A phenylalanine on a loop of the target, a TfoX N-terminal domain-containing protein, meets both helices of a 63-residue minibinder.

The target's sequence is: MTKLTGQGRALAEHYAGELSGWAPITTRPLFGAVALYRDGLVFAMVWKGSLYFKVDNASQADYVAAGSHALGYGNDHALKSYWEVPVDVIEDSERVLEWAQRAWSAALKAAKD

The binder starts as: MIRREIYLLKFARDLARFKYMEFLHEVRDEGRLTPAERAEKREYEREMARLDRRLEELEAEEQ

The predicted pose of the binder on its target:
């Protein structure tokens, strides 16, 4: 039985390629998602065909304003720091880069603390 | 560093928990799981337990 999707891997590699001018991005399938790493730290993932970025207090308002939501089921707090990247951000390469940099900053802060 | 390892393990643990909950929402009745569904459920449960134990060990060492 496989827990991975080929579409998820291809999509994660597409985003890693889009971000490669900023930094080398690696991908790794994990529990049916595909995680994206910079410098060995996860900051993004692809799940069910959507891109999610790590969000913190500094970036959350932009996600809320765009109508995004944290990943979760009801009251479960698993992955509450990962929010779906809005489609208008994904379609604009400058904006996807800006939002990825904020996600990287969030990951760096979380990993140091 | 131990803090980076904790961060990465928390991501893996949280993702496993999310997947387990998604699996539970998608099955009709835990008492009527197919053999494949039962194996998948047990795999998630084993992985979550391993990750929780490892996190507990690392967090205790950090103290």
């Amino acid at each position: 039985m496989t827990k991975l999707t080929g579409q998820g891997r291809a999509l994660a590699e597409h985003y890693a390629g889009e971000l490669s001018g900023w930094a080398p991005i690696t991908t790794r399938p994990l529990f049916g998602a595909v995680a994206l790493y910079r410098d060995g730290l996860v900051f993004a993932m692809v799940w069910k065909g959507s891109l999610y970025f790590k969000v913190d207090n500094a970036s959350q308002a932009d996600y809320v304003a765009a109508g995004s939501h944290a990943l979760g089921y009801g009251n479960d707090h698993a992955l509450k720091s990962y929010w779906e990247v809005p489609v208008d951000v994904i379609e604009d390469s400058e904006r996807v880069l800006e939002w990825a940099q904020r996600a990287w900053s969030a990951a760096l802060k979380a990993a140091k603390d | 560093m131990i803090r980076r390892e904790i961060y990465l393990l928390k991501f893996a643990r949280d993702l496993a928990r999310f997947k387990y909950m998604e699996f539970l929402h998608e099955v009709r009745d835990e008492g009527r799981l197919t053999p494949a569904e039962r194996a998948e459920k047990r795999e998630y449960e084993r992985e979550m337990a391993r990750l929780d134990r490892r996190l507990e060990e690392l967090e205790a060492e950090e103290q």

That phenylalanine is the target's Phe31. The binder's first helix runs past it and supplies most of the interface, while the second lies alongside. Every effect on binding described here is computed from a predicted structure, and neither structures nor outcomes are measured. Each mutant is made from the best binder so far, the incumbent, and judged against it.

What happens with tyrosine in place of Leu15, in the middle of the first helix? The swap is predicted to be roughly neutral. Tyrosine keeps leucine's contacts with the target's Leu30, Phe31, Ala33 and Leu79, adds Met45 and hydrogen-bonds to the Phe31 backbone. The binder's Leu8, Ala16 and Lys19 all lose some packing, which may offset the additions.

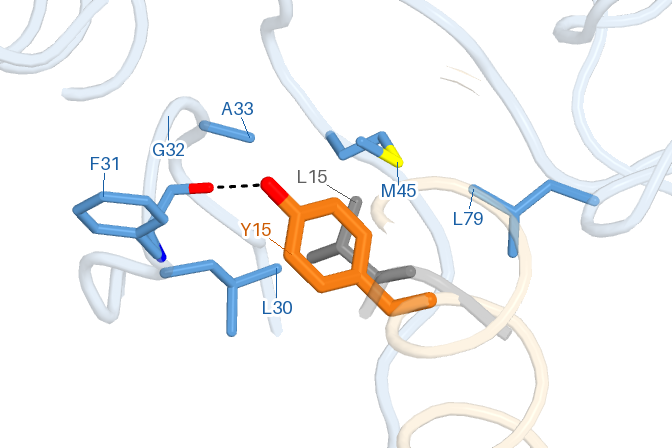
Tyrosine (orange) in place of Leu15 (gray), with target residues including Leu30, Phe31 and Met45 in blue. Here and below, any dashes link polar atoms that lie close in one sampled model; the description keeps to bonds found in a majority of the models.

How about valine in place of Tyr7, leucine in place of Phe11 and tyrosine in place of Ala36? This mutant is a predicted loss. On the first helix, Tyr7 lies against the target's Leu41, Val42, Lys54, Ala107, Ala110 and Ala111 and hydrogen-bonds to the Val42 backbone, whereas valine reaches only Ala111. Leu11 keeps much of phenylalanine's hydrophobic pocket but exchanges the target's Ala35 and Met45 for Ala78. Position 36 makes no lasting contact either way. Losing either ring could plausibly account for the result.

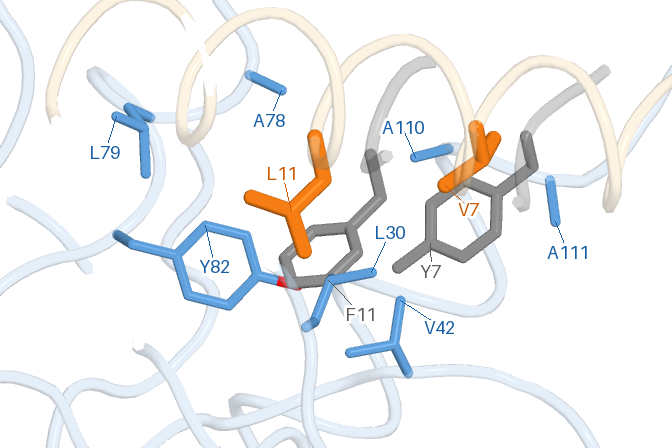
Leucine in place of Phe11 and valine in place of Tyr7, with the target's Leu30, Val42, Tyr82 and Ala111.

Does asparagine in place of Met21 matter? It is predicted to be about neutral. Methionine, late in the first helix, rests against the target's Asp76, and the shorter asparagine finds no stable partner. That contact appears to contribute little.

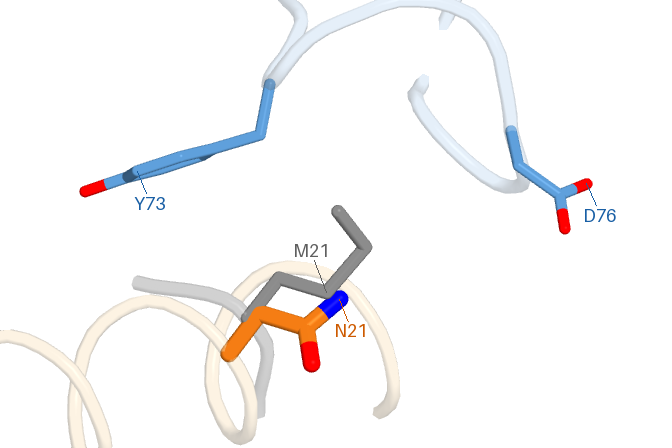
Asparagine in place of Met21, near the target's Tyr73 and Asp76.

What do leucine in place of Tyr7, tyrosine in place of Phe11 and tyrosine in place of Glu43 do together? They bring a large predicted loss. Leu7 retains only the target's Leu41 and Ala111 and has no hydroxyl for the hydrogen bond. Tyr11 loses the target's Leu30 and Leu79, perhaps because a polar tip sits poorly in a greasy pocket. On the second helix, Tyr43 reaches the target's Phe31. No single swap can be assigned the blame.

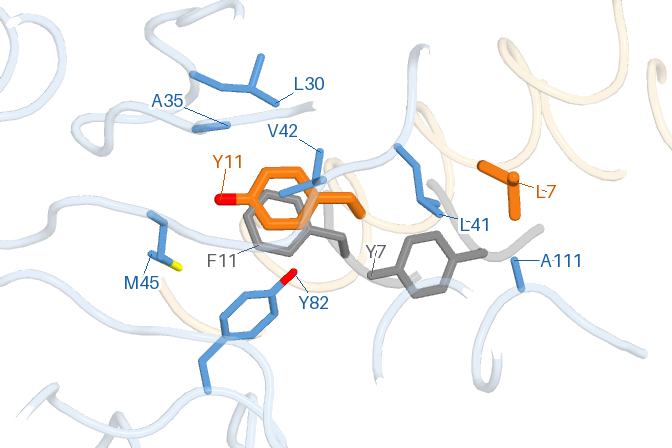
Tyrosine in place of Phe11 and leucine in place of Tyr7, with the target's Leu41, Val42, Met45 and Tyr82.

And valine in place of Tyr7, this time with tyrosine in place of Glu40 and methionine in place of Leu51? The prediction is close to neutral. Valine again gives up the hydrogen bond and most of the packing, Tyr40 drops glutamate's contact with the target's Met1, and Met51 stays on the target's Phe31. New contacts from the binder's Arg3 and Phe18 to the target's Ala111 and Ala78, respectively, may compensate. Since valine is tolerated here, suspicion for the earlier valine mutant's loss shifts toward Leu11.

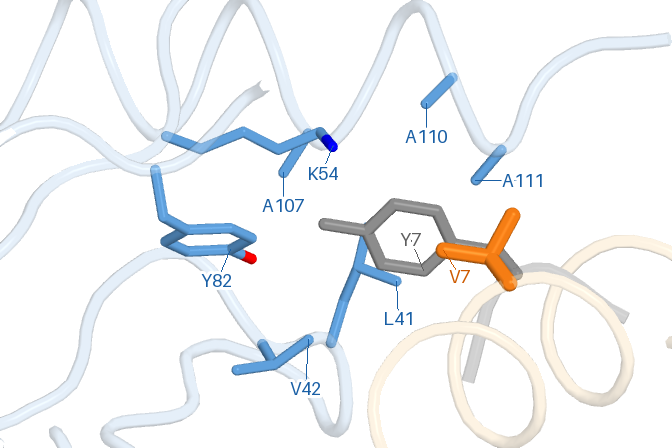
Valine in place of Tyr7, with the target's Leu41, Val42, Ala110 and Ala111.

What comes of valine in place of Leu8? This swap is predicted to be essentially neutral. Leucine touches the target's strand residues Tyr37 and Leu41, while the shorter valine keeps only Leu41, so reaching Tyr37 seems optional.

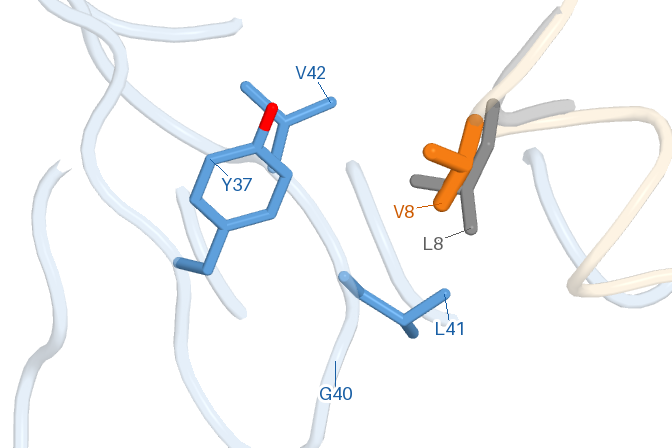
Valine in place of Leu8, beside the target's Tyr37, Leu41 and Val42.

Where do arginine in place of Tyr20, glycine in place of Arg28 and alanine in place of Gly31 lead? The mutant is predicted to be deleterious. None of these positions holds a contact with the target before or after, so the interface offers no explanation. Positions 28 and 31 lie in the loop between the binder's helices, where moving a flexible glycine might disturb the turn.

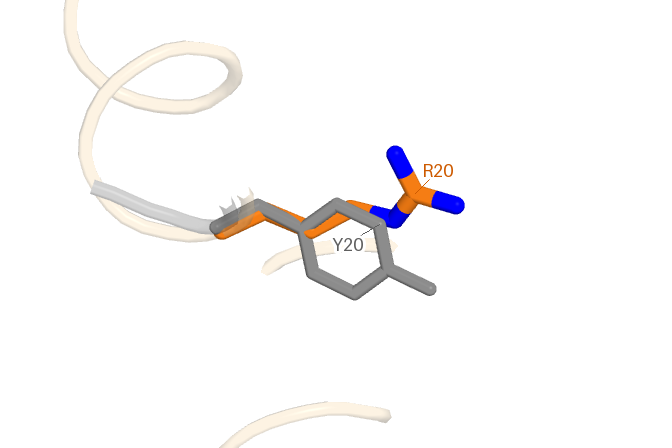
Arginine in place of Tyr20, with no target residue near enough to show.

What should we expect from tyrosine in place of Arg3, isoleucine in place of Ala16 and phenylalanine in place of His25? Together they are predicted to be about neutral. Arg3's hydrogen bond to the backbone of the target's Asp113 disappears, Ile16 stays on the target's Phe31, and Phe25 loses histidine's contact with the target's Tyr73. These contacts at the ends of the first helix look expendable, at least in this combination.

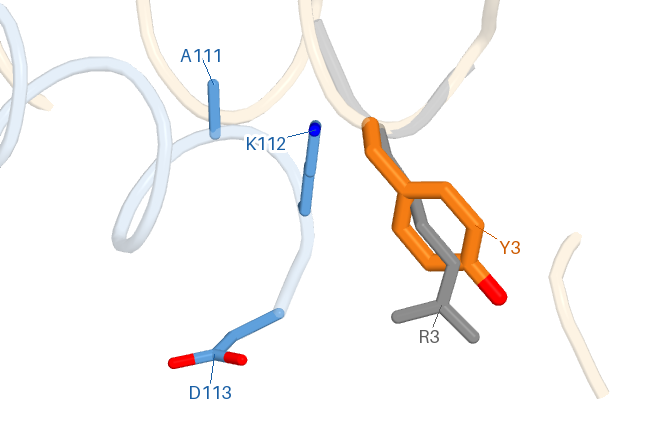
Tyrosine in place of Arg3, near the target's Ala111, Lys112 and Asp113.

How does methionine in place of Asp14 fare? It is near neutral in the prediction. Aspartate touches the target's Leu79, and methionine extends that contact to Ala78 and Tyr82. However, the binder's Phe11 lets go of the same leucine, so the longer side chain may largely be redistributing the packing.

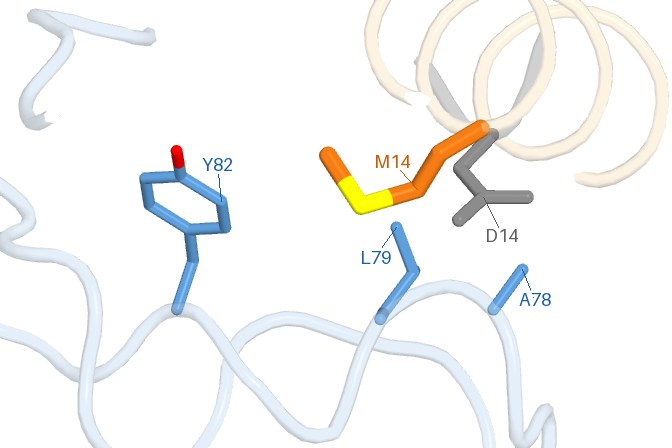
Methionine in place of Asp14, with the target's Ala78, Leu79 and Tyr82.

What about phenylalanine in place of Leu15? The swap is predicted to be roughly neutral. The ring keeps the target's Leu30, Phe31 and Ala33 but misses Leu79, and the binder's Leu8, Ala16 and Phe18 shed some packing. As with tyrosine, extra bulk seems to fit at its neighbours' expense.

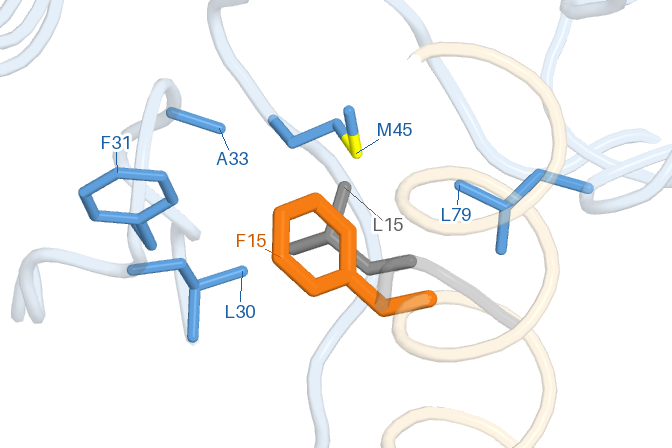
Phenylalanine in place of Leu15, with the target's Leu30, Phe31, Ala33 and Leu79.

What follows from leucine in place of Tyr7, valine in place of Asp14 and leucine in place of His25? This mutant is predicted to be strongly deleterious. The original residues span the site, from the target's Val42 through Leu79 to Tyr73, but the mutant cannot be placed reliably, so its contacts are unknown. Leu7 also features in the earlier large loss, which is suggestive, although both times it has company.

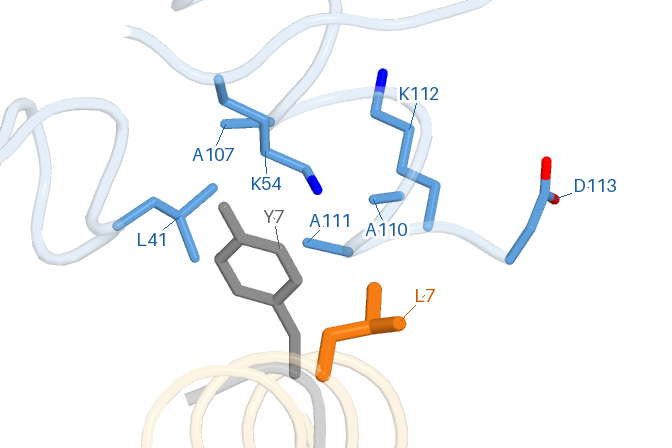
Leucine in place of Tyr7, with the mutant overlaid on the incumbent's pose near the target's Leu41, Lys54 and Ala111.

Do methionine in place of Leu15, arginine in place of Met21 and tyrosine in place of Glu47 shift the balance? Their predicted effect is about neutral. Flexible Met15 trades the target's Ala33 for Met45 and Trp47. Arg21 only grazes the target's Asp76 despite their opposite charges, and Tyr47 meets the target's Phe31 as glutamate does. The binder's Phe18 and Glu22 lose packing against the target's Tyr73, possibly cancelling any benefit. The starting design is still the incumbent.

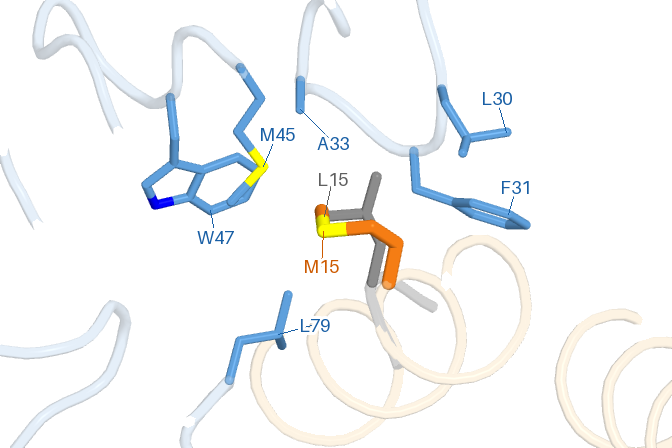
Methionine in place of Leu15, with the target's Phe31, Met45, Trp47 and Leu79.

What does methionine in place of Lys19 do? It is predicted to be beneficial, and this mutant becomes the incumbent. Both side chains reach from the first helix to the target's Phe31 and Trp47, so a change of partners cannot explain the gain. A likely reason is that methionine offers those rings a similarly slender chain without the cost of partly burying a charge.

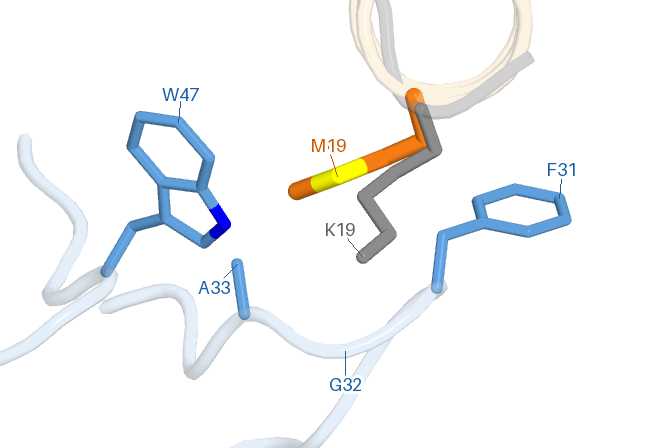
Methionine in place of Lys19, beside the target's Phe31 and Trp47.

With Met19 carried forward, what of serine in place of Met1, glycine in place of Arg4 and tyrosine in place of Glu43? The result is a predicted gain, and all three swaps enter the incumbent. Position 1 has no lasting target contact either way. Gly4 gives up arginine's hydrogen bond to the backbone of the target's Asp39 and merely brushes Leu41. Tyr43 settles against the target's Phe31, where glutamate has no stable contact, and the binder's Arg17 gains a salt bridge to the target's Asp76 and packing with Ala78. Covering the target's phenylalanine may help, but the swaps are not separated, and Tyr43 also appears in a mutant with a large predicted loss.

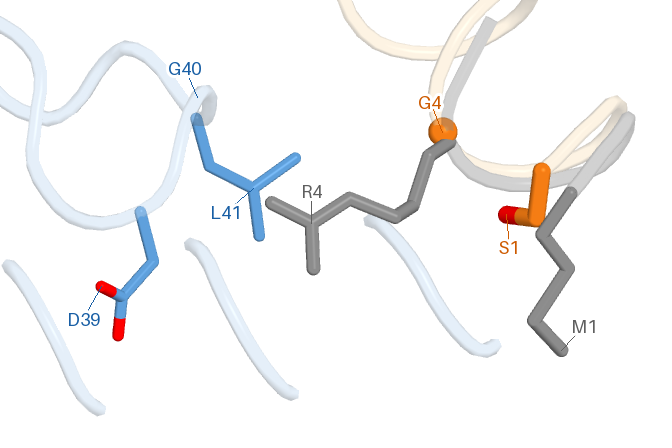
Glycine in place of Arg4 and serine in place of Met1, with the target's Asp39, Gly40 and Leu41.

How does this incumbent take asparagine in place of Leu8, valine in place of Leu15 and arginine in place of His25? The mutant is predicted to be roughly neutral. Asn8 replaces hydrophobic packing with hydrogen bonds to the target's backbone at Gly40 and Val42, perhaps a fair exchange. Val15 keeps the target's Leu30 and Phe31 while trading Ala33 and Met45 for Leu79, and Arg25 only skims the target's Tyr73.

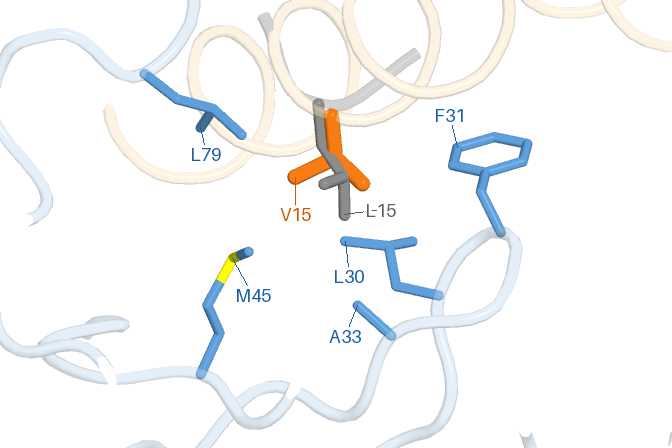
Valine in place of Leu15, with the target's Leu30, Phe31 and Leu79.

What happens with tryptophan in place of Met19? The swap is predicted to be deleterious. Tryptophan keeps the target's Phe31 and Trp47 and adds Thr2 and Gly32, yet the binder's Arg17 loses its hold on the target's Asp76 and Ala78, salt bridge included. The bulky ring may nudge the helix out of position. Touching more of the target need not mean fitting it better.

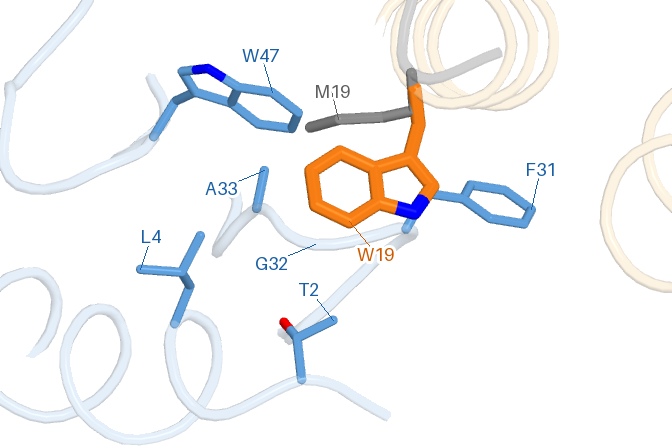
Tryptophan in place of Met19, with the target's Thr2, Phe31, Gly32 and Trp47.

Does histidine in place of Met21 make a difference? It is predicted to be about neutral. In this incumbent, methionine leans on the target's Tyr73, whereas histidine touches and hydrogen-bonds to the target's Asp76. The binder's Arg17 and Glu22 lose their salt bridges, so one polar interaction may simply be standing in for others.

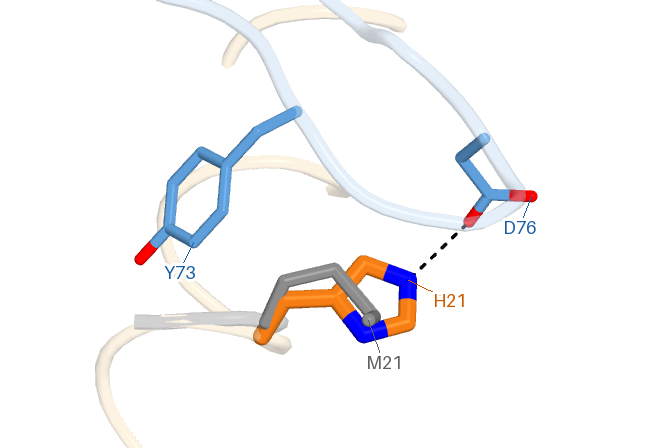
Histidine in place of Met21, near the target's Tyr73 and Asp76.

And what of methionine in place of Phe11, isoleucine in place of Ala16 and tryptophan in place of Glu47? They amount to a predicted loss. Met11 keeps most of the pocket but misses the target's Ala35, while Ile16 and Trp47 of the binder stay on the target's Phe31. The binder's Arg17 also parts from the target's Asp76. Ile16 and an aromatic residue at binder position 47 each appear in neutral mutants, which points to the missing Phe11 ring without isolating it.

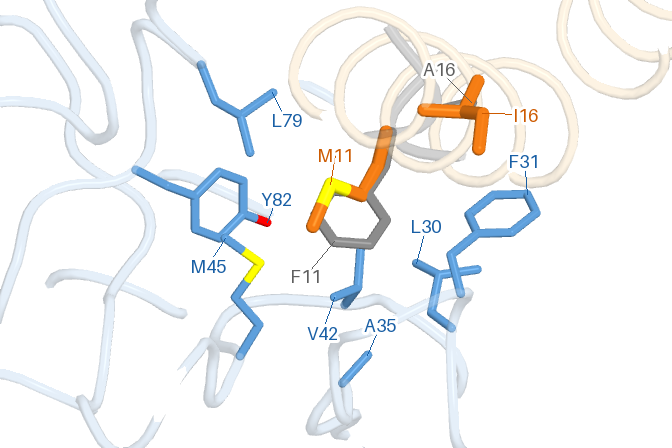
Methionine in place of Phe11 and isoleucine in place of Ala16, with the target's Phe31, Ala35, Met45 and Tyr82.

The best design overall therefore carries serine in place of Met1, glycine in place of Arg4, methionine in place of Lys19 and tyrosine in place of Glu43. It shows a large predicted gain over the start, and its interface is modelled with confidence.

Its sequence is: SIRGEIYLLKFARDLARFMYMEFLHEVRDEGRLTPAERAEKRYYEREMARLDRRLEELEAEEQ

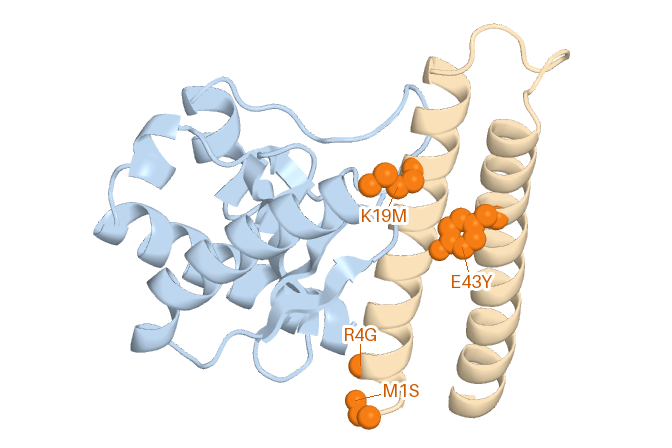
The whole final complex, with the target in pale blue, the binder in pale orange and the side chains that differ from the start as orange spheres.

So what does this target want from a binder? The predictions favor a helix with a hydrophobic face built on positions 7, 11, 15, 18 and 19. The clearest preference is at 19, where slender, uncharged methionine suits the target's Phe31 and Trp47 better than lysine or tryptophan does. At 11 they favor phenylalanine, seated among the target's Leu30, Ala35, Val42, Met45, Leu79 and Tyr82: every mutant replacing it is a predicted loss, though each carries other swaps. Tyrosine at 7 supplies broad packing and a hydrogen bond to the target's backbone, yet valine is tolerated in one combination. Position 15 accepts hydrophobic side chains of several sizes, and Phe18, never swapped, lies against the target's Trp47 and the loop around Tyr73.

Around that core, the favored design covers the target's Phe31 with Tyr43, Tyr44, Glu47 and Leu51 from the binder's second helix. It places charges at the rim, with Arg17 facing the target's Asp76, and Glu22 and Glu26 facing the target's Lys48. Binder positions 8 and 21 appear forgiving. The predictions argue against a positive charge or a bulky ring at 19 and, less certainly because those swaps come in groups, against leucine at 7, replacing Phe11 or reworking the loop between the helices.